Client: My target is a fimbrial biogenesis chaperone from Burkholderia glumae: MAARSSVGTSSDELCRVFELASKGTSADAPSQIHWRLIRAAGKQTLEGHNPTQYYISLVDVTLLSGPHKATADGGMIGPGETHAFPLSGEEIEAAGAKVHYTTVNDYGAFVDGETPVLPSGAALLK

My starting binder is a nanobody: QVQLQESGGGLEQAGDSLRLSCAASGLNFKYYGMGWFRQAPGKEREFVAYIGVRGSSTYYTNSVKGRFTISRDNAKNTVYLQMNSLKPEDTAVYYCAREELNRSPNREETYDYWGQGTQVTVSS

A model of the two together, with the target as the first chain:
């Protein structure tokens, strides 16, 4: 006897996940940014892709690997957009690196966060 | 080793303008965000303004928005605070500081090196 859950990935389940994200989504949106380190023409750039439906305002962005760091001015990443953050600082290897960021929330307050960088060559969601 | 030196403080009248400078030495200045803080007599030191590494990201405490402008010249390793429309409540010792941690720019623990301060006094 096979015990199968008829768990279709139904529109109800997607609605529930989307509804839950909507309840705290502006506060949770910065942690959902997908970060990728790009090297071209001797320059380092972080690309941040915002998969959420919210605008995300960043004060600054810092790429960290152990004692090494590189920092970029902030910017706004619109819904579904990818934004480039040119880095100033040390050359950082993507493996094991993390992004430390500060956002301005809907109330004008600063909120800090940290997200691992995607592995080199990982595709960003468009 | 790392030194930050504020200058440009002085005695001003309400409504006047003043420009503070903070010269950095022994630093790779262009890799760090910078902040201005102030401490009035009998009060805790408070955040005034922040500028990012390339100067395109700036933030101000509410009481100075529209009156003060932070800027930087990376070729001269200097950050500036242009203070317009001065008020007696702007009287304080002003400190520049170098951002070390990527944390909220209005917190003192974000900064690892501090200048010794320059006095600004605004009379009515």
């Amino acid at each position: 006897m096979a015990a199968r859950s008829s768990v279709g990935t139904s529109s109800d389940e997607l609605c529930r996940v989307f509804e839950l994200a909507s309840k705290g989504t502006s506060a949770d949106a910065p942690s959902q940014i997908h970060w990728r380190l790009i090297r071209a023409a001797g320059k380092q750039t972080l690309e941040g892709h915002n998969p959420t439906q919210y605008y995300i305002s960043l004060v600054d962005v810092t790429l960290l690997s152990g004692p090494h760091k590189a920092t970029a001015d902030g910017g706004m990443i619109g819904p579904g957009e990818t934004h480039a953050f040119p880095l100033s600082g040390e050359e950082i290897e993507a493996a094991g690196a993390k992004v430390h960021y500060t956002t301005v929330n809907d109330y004008g307050a600063f909120v800090d966060g940290e997200t691992p960088v995607l592995p080199s060559g990982a595709a960003l969601l468009k | 080793q790392v030194q930050l030196q504020e200058s440009g403080g002085g005695l001003e009248q309400a409504g006047d303008s003043l420009r503070l400078s903070c010269a950095a030495s022994g630093l790779n200045f262009k890799y760090y965000g910078m902040g201005w803080f102030r401490q009035a007599p009998g009060k805790e030191r408070e955040f005034v303004a922040y500028i990012g590494v390339r100067g395109s990201s700036t933030y101000y405490t509410n009481s100075v928005k529209g009156r003060f402008t932070i800027s930087r010249d990376n070729a001269k390793n200097t950050v500036y605070l242009q203070m317009n429309s001065l008020k007696p409540e702007d009287t304080a010792v002003y400190y520049c500081a170098r951002e070390e941690l990527n944390r909220s720019p209005n917190r003192e623990e974000t900064y690892d090196y501090w200048g010794q301060g320059t006095q600004v006094t605004v009379s009515s």

Where do they meet?

Consultant: Mostly along the target's strands. The binder's CDR2 loop hydrogen-bonds to target D73, CDR1 rests against target S88 and G89, and CDR3 reaches from target K69 past D60 to F110 and D112. Numbering is sequential along each chain and follows no antibody scheme. Every structure and binding outcome here is computed rather than measured.

Client: Would N106I be a step backward for this binder?

Consultant: Yes, predicted binding worsens greatly. N106 in CDR3 lies against target F110. Isoleucine might seem a natural partner for that ring, but this design has no reliable pose, so contacts cannot explain the loss.

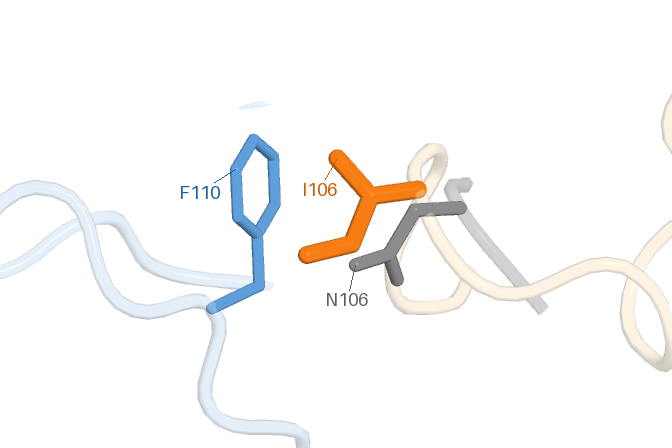
N106I near target F110, with the old side chain gray, the new one orange and the target blue. Dashes in these pictures mark polar contacts in a single prediction; the text goes by what most predictions agree on, which may be fewer bonds.

Client: Would S104K tighten or loosen the grip on the target?

Consultant: Loosen it, by prediction. S104 in CDR3 touches target F110, and its backbone hydrogen-bonds to target D112. Lysine could in principle pair with that acid, but no dependable placement emerges. It may be too long for this spot.

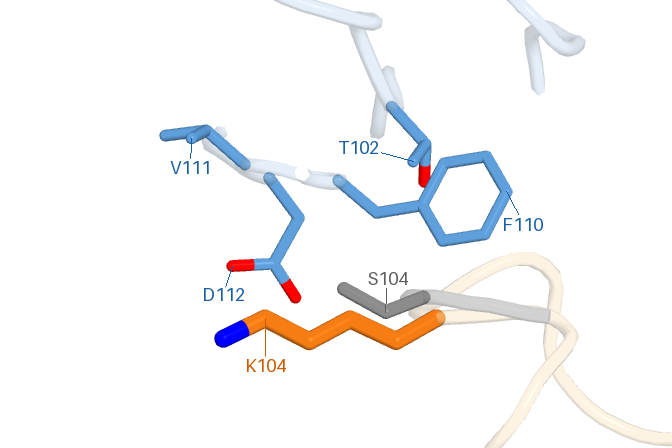
S104K beside target T102, F110, V111 and D112.

Client: True or false: the Y31D design would outperform the running best.

Consultant: True, it is expected to bind better. In CDR1, aspartate keeps the tyrosine's contact with target S88 and G89 and adds a hydrogen bond to the G89 backbone. A short acceptor probably suits this loop better than a large ring. Y31D carries forward.

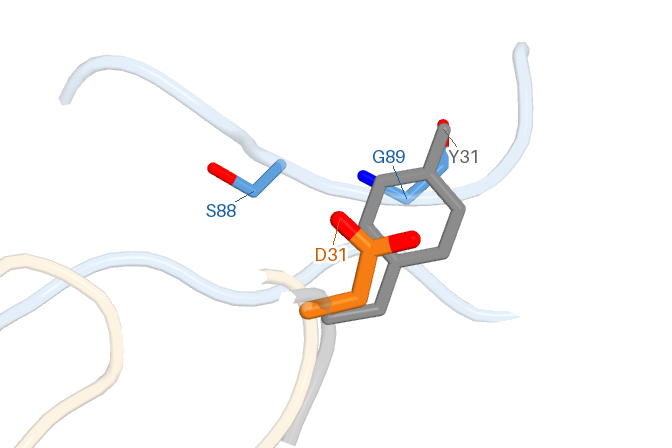
Y31D beside target S88 and G89.

Client: Determine whether binding rises after E99K.

Consultant: Yes, predicted binding rises. E99 in CDR3 puts a negative charge near target D60, whereas lysine forms a salt bridge with it. Exchanging repulsion for attraction is the likely benefit, and binder N102 also gains contact with target L64. E99K joins Y31D in the running best.

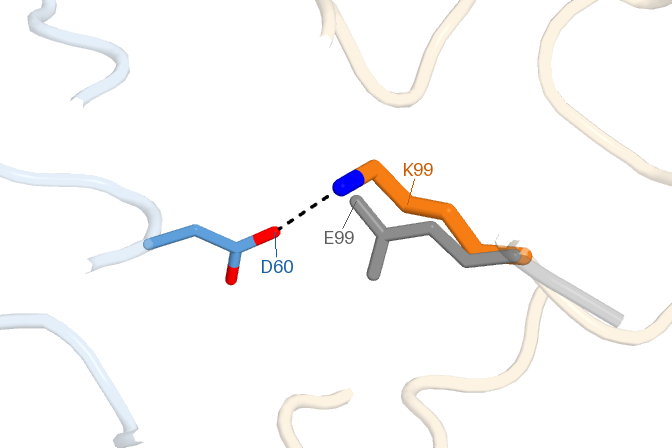
E99K beside target D60.

Client: Would Y50R set the binder back?

Consultant: Yes, modelled binding worsens sharply. Y50 in CDR2 lies against target V59 and D60 and hydrogen-bonds to D60. The arginine design cannot be placed with confidence. Its charge complements the acid, but perhaps cannot make up for the ring's fit.

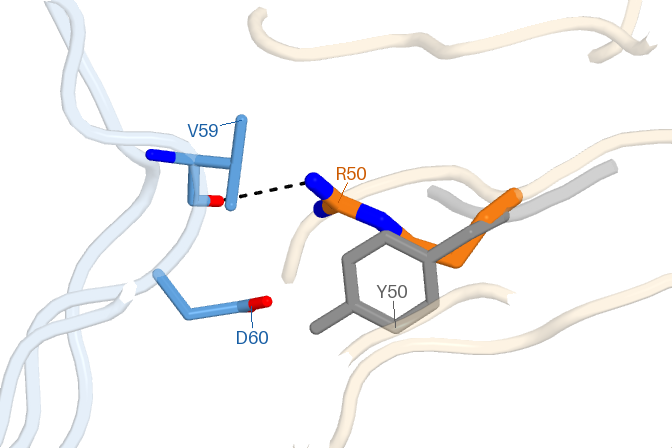
Y50R beside target V59 and D60.

Client: Does S104D tighten the grip or loosen it?

Consultant: It loosens the predicted grip considerably. Aspartate still touches target F110 and makes a backbone hydrogen bond to target D112, but it sets its own negative charge beside that acid. Repulsion probably contributes, though binder N102 and R103 also shift their contacts.

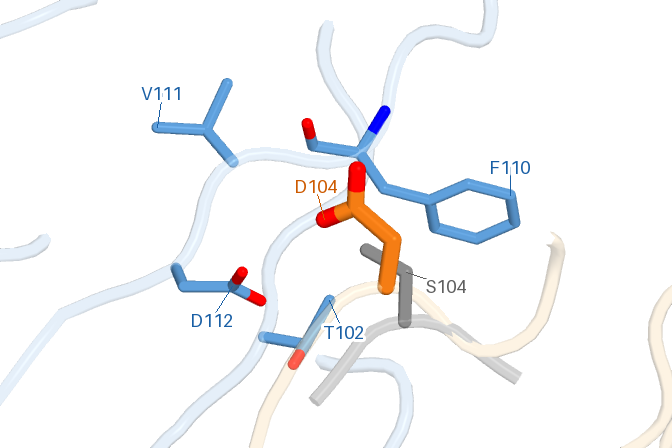
S104D beside target T102, F110, V111 and D112.

Client: True or false: G55Y would beat the running best.

Consultant: False, it is predicted to underperform badly. G55 in CDR2 bonds to target D73 through its backbone, and the tyrosine design has no trustworthy pose to inspect. The loop may need glycine's small size or its unusual backbone freedom.

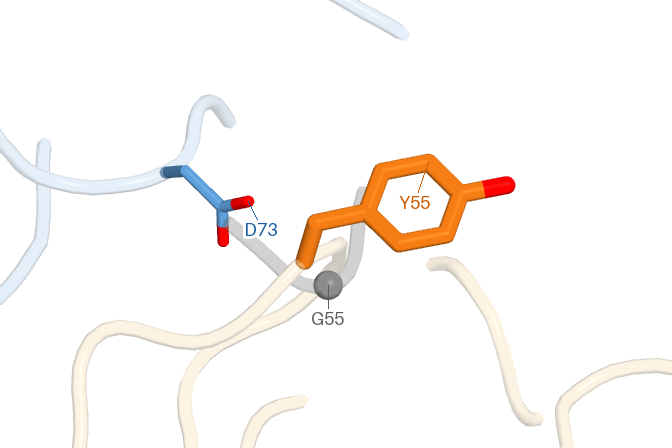
G55Y beside target D73.

Client: Does binding rise with S57V and N106I together?

Consultant: No, computed binding falls steeply. S57 in CDR2 hydrogen-bonds to the backbone of target V59 and, through its own backbone, to target D73. Valine loses these bonds and touches target G74 instead, while binder I106 keeps the contact with target F110. The lost bonds may matter, but N106I alone already hurts the starting design, so the blame cannot be apportioned.

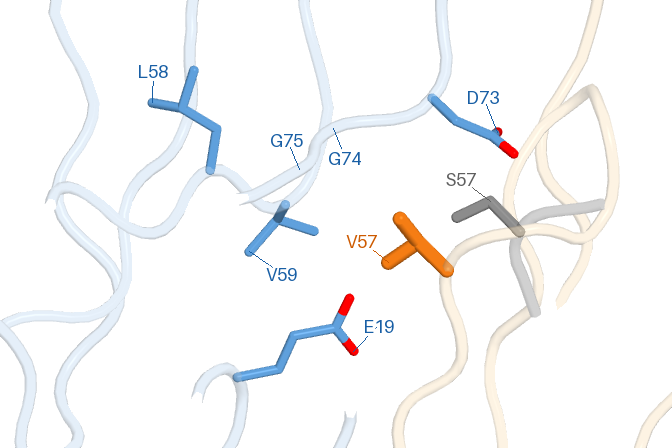
S57V amid target residues including V59, D73 and G74.

Client: Would S57L with N106V be a step backward?

Consultant: Yes, a large one in predicted binding. Both substitutions replace polar side chains with hydrophobic ones, the first beside target V59 and D73, the second beside target F110. With no credible pose and neither substitution tried alone, the cause stays open.

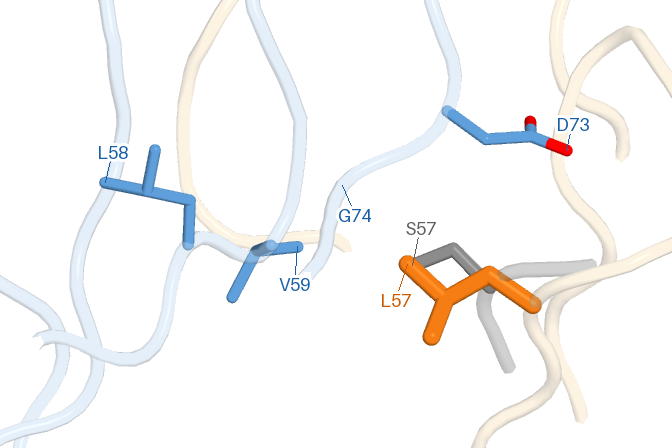
S57L beside target L58, V59, D73 and G74.

Client: Would V53G strengthen or weaken the hold?

Consultant: Weaken it, in the prediction. V53 in CDR2 nestles against target T71 and A72. Glycine preserves the backbone hydrogen bond to target D73 but gives up that packing, and several other contacts rearrange. The side chain seems to contribute something the backbone cannot.

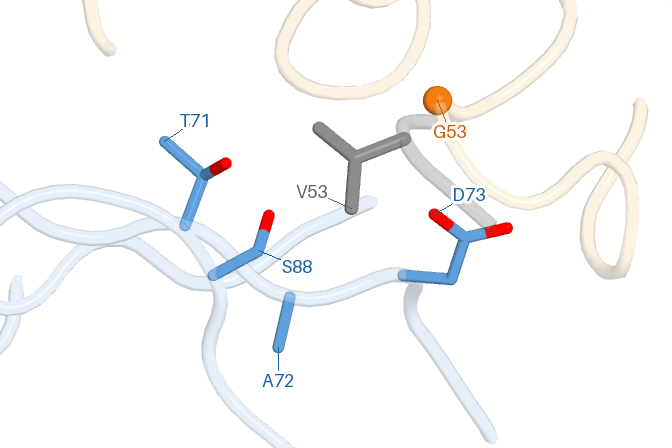
V53G beside target T71, A72, D73 and S88.

Client: True or false: S104N would bind better than the running best.

Consultant: False, it is expected to bind worse. Asparagine keeps the contact with target F110 and adds hydrogen bonds involving the F110 backbone and target D112, so the contacts don't explain the drop. Since lysine and aspartate also lose here, serine's smallness may be what counts.

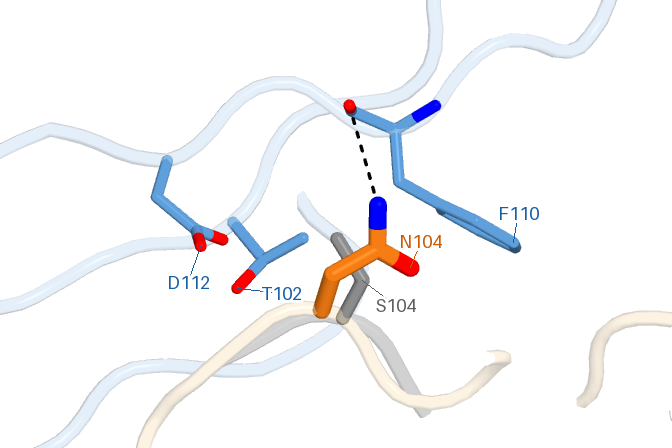
S104N beside target T102, F110 and D112.

Client: Determine whether binding rises after Y32L plus Y50H.

Consultant: No, predicted binding falls a long way. Binder position 32 in CDR1 only grazes target K69 with either side chain. Binder H50 still hydrogen-bonds to target D60 but loses the tyrosine's packing against target V59 and D60. That is a plausible cause, consistent with Y50R, although this pair doesn't isolate it.

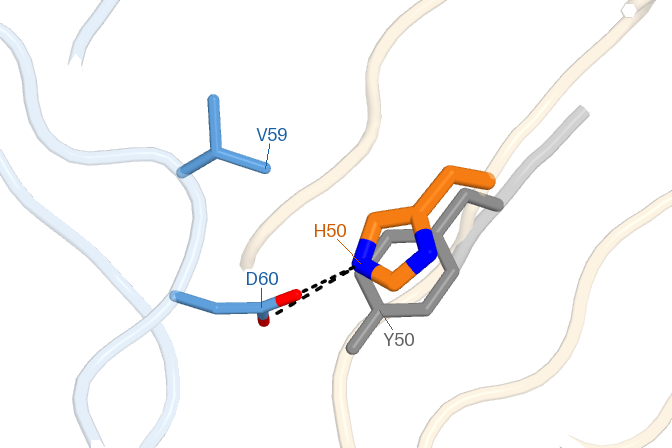
Y50H beside target V59 and D60.

Client: Is N102P a step backward?

Consultant: No, a predicted step forward. In CDR3, proline lies against target T62, L64 and H100 just as asparagine does, and keeps the backbone hydrogen bond to H100. The contacts offer no explanation, but proline's rigid ring may hold the loop in a shape suited to these strands. N102P joins Y31D and E99K.

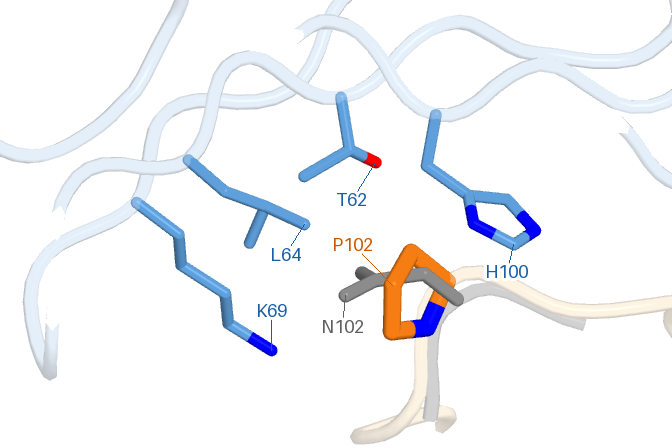
N102P beside target T62, L64, K69 and H100.

Client: Would R107N tighten or loosen the grip?

Consultant: Likely neither, as computed binding is about the same. R107 in CDR3 only brushes target D112, and asparagine makes no lasting contact, so there seems little to lose in this design. The running best keeps R107.

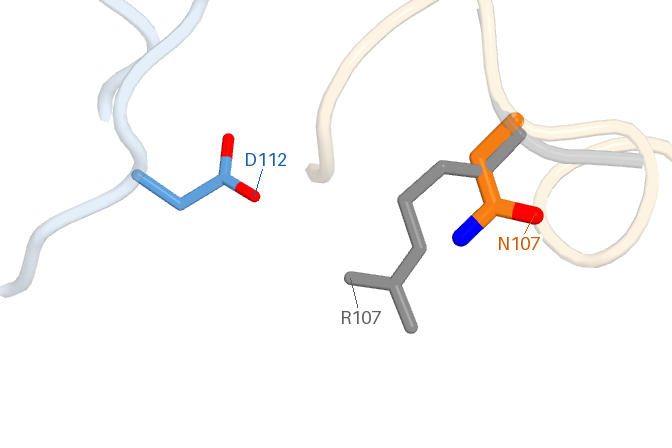
R107N with target D112.

Client: True or false: D31Y with K99E would outperform the running best.

Consultant: False, its predicted binding is far weaker. These reversions remove the hydrogen bond to the backbone of target G89 and replace the salt bridge to target D60 with neighboring like charges. New contacts elsewhere, including a salt bridge from binder R107 to target D112, apparently don't compensate. Binder D31 and K99 stay.

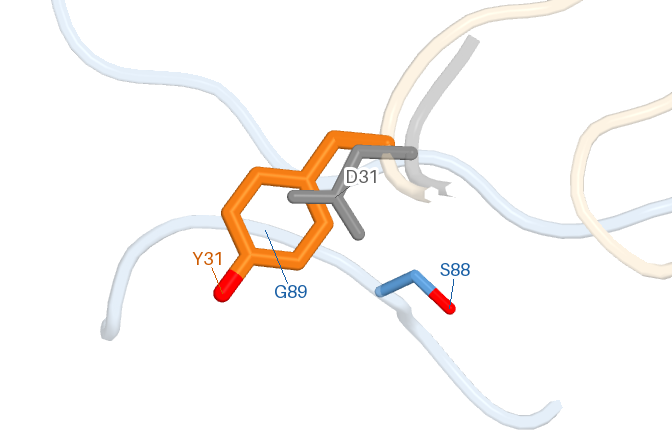
D31Y beside target S88 and G89.

Client: Does binding rise after E100H?

Consultant: No, it stays roughly flat in the prediction. Binder E100 in CDR3 has both a salt bridge and a backbone hydrogen bond with target K69. Histidine keeps only the backbone bond, which suggests the charge pair is dispensable here. The running best retains E100.

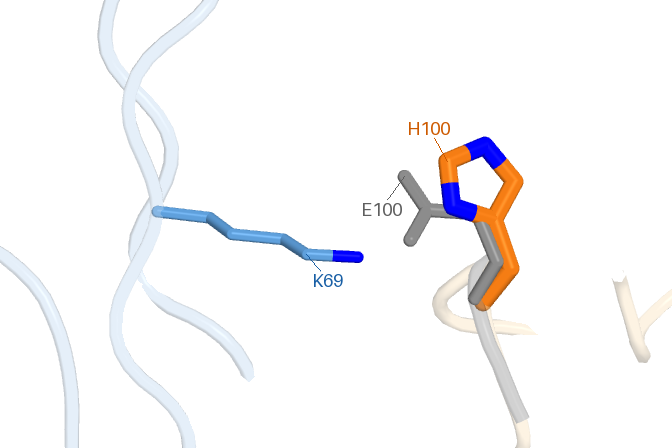
Binder substitution E100H beside target K69.

Client: Would G33P with R103G be a step backward?

Consultant: No, modelled binding improves. In CDR1, proline settles against target T71, where glycine has no steady contact. In CDR3, position 103 only skims target H100, T102 and D112 before and after. Meanwhile, binder R107 gains a salt bridge to target D112, and binder K99 loses its bridge to target D60. New packing or a resettled CDR3 could be responsible, so neither substitution earns the credit alone. Both carry forward.

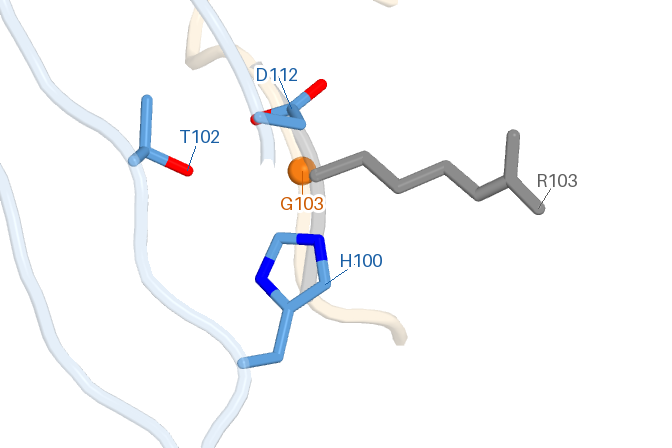
R103G beside target H100, T102 and D112.

Client: Would S56D make the grip tighter or looser?

Consultant: Probably neither, with predicted binding about level. S56 in CDR2 hydrogen-bonds to target D73 through both side chain and backbone. Aspartate keeps the backbone bond and rests against D73, bringing like charges together. The contacts don't explain why that is tolerated. S56 stays.

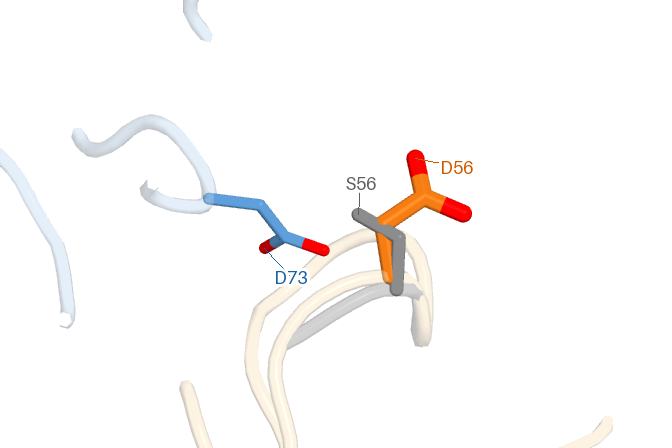
S56D beside target D73.

Client: Which design is best overall?

Consultant: The one carrying Y31D, G33P, E99K, N102P and R103G. It is predicted to bind far better than the start, with a confidently modelled interface. Its sequence is: QVQLQESGGGLEQAGDSLRLSCAASGLNFKDYPMGWFRQAPGKEREFVAYIGVRGSSTYYTNSVKGRFTISRDNAKNTVYLQMNSLKPEDTAVYYCARKELPGSPNREETYDYWGQGTQVTVSS

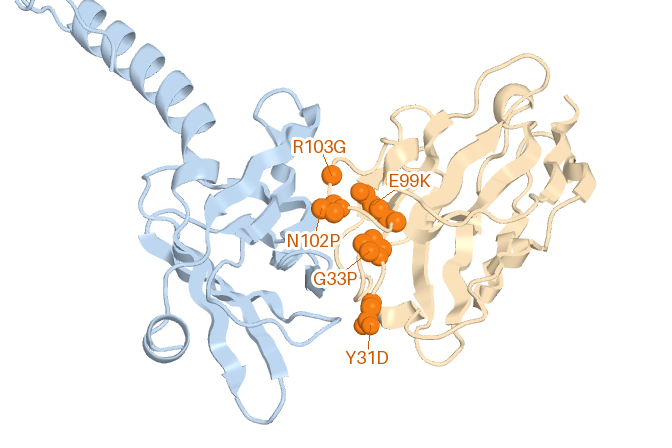
The whole final complex, with the target pale blue, the binder pale orange and side chains that differ from the start as orange spheres.

Client: So what does this target want from a binder?

Consultant: The predictions favor keeping CDR2 as it is. The backbone of binder residues 53 to 57 engages target D73, with valine at 53 for packing, glycine at 55 and probably serine at 57. Binder Y50 offers a ring to target V59 and a hydrogen bond to target D60. Binder Y59 and P105 cover target V59 and F110, and binder R54 bonds to the backbone of target P86 and L87, though no substitution tests those positions.

Around that core, they favor aspartate at binder position 31 facing target G89, and proline at binder position 102 against the strands. Lysine is preferred to glutamate at binder position 99. Its salt bridge is absent from the best design, so avoiding an acid near target D60 may matter more than pairing with it. Binder P33 and G103 are supported only as a pair, while binder positions 56, 100 and 107 tolerate the substitutions tried.

On the binder, the predictions argue against bulk at 55, larger replacements for S104, especially an acid beside target D112, trading Y50 for arginine, and branched hydrophobic residues at 106, whether isoleucine alone or the combinations with position 57. A complementary charge or an extra hydrogen bond seems to help only where the side chain also fits.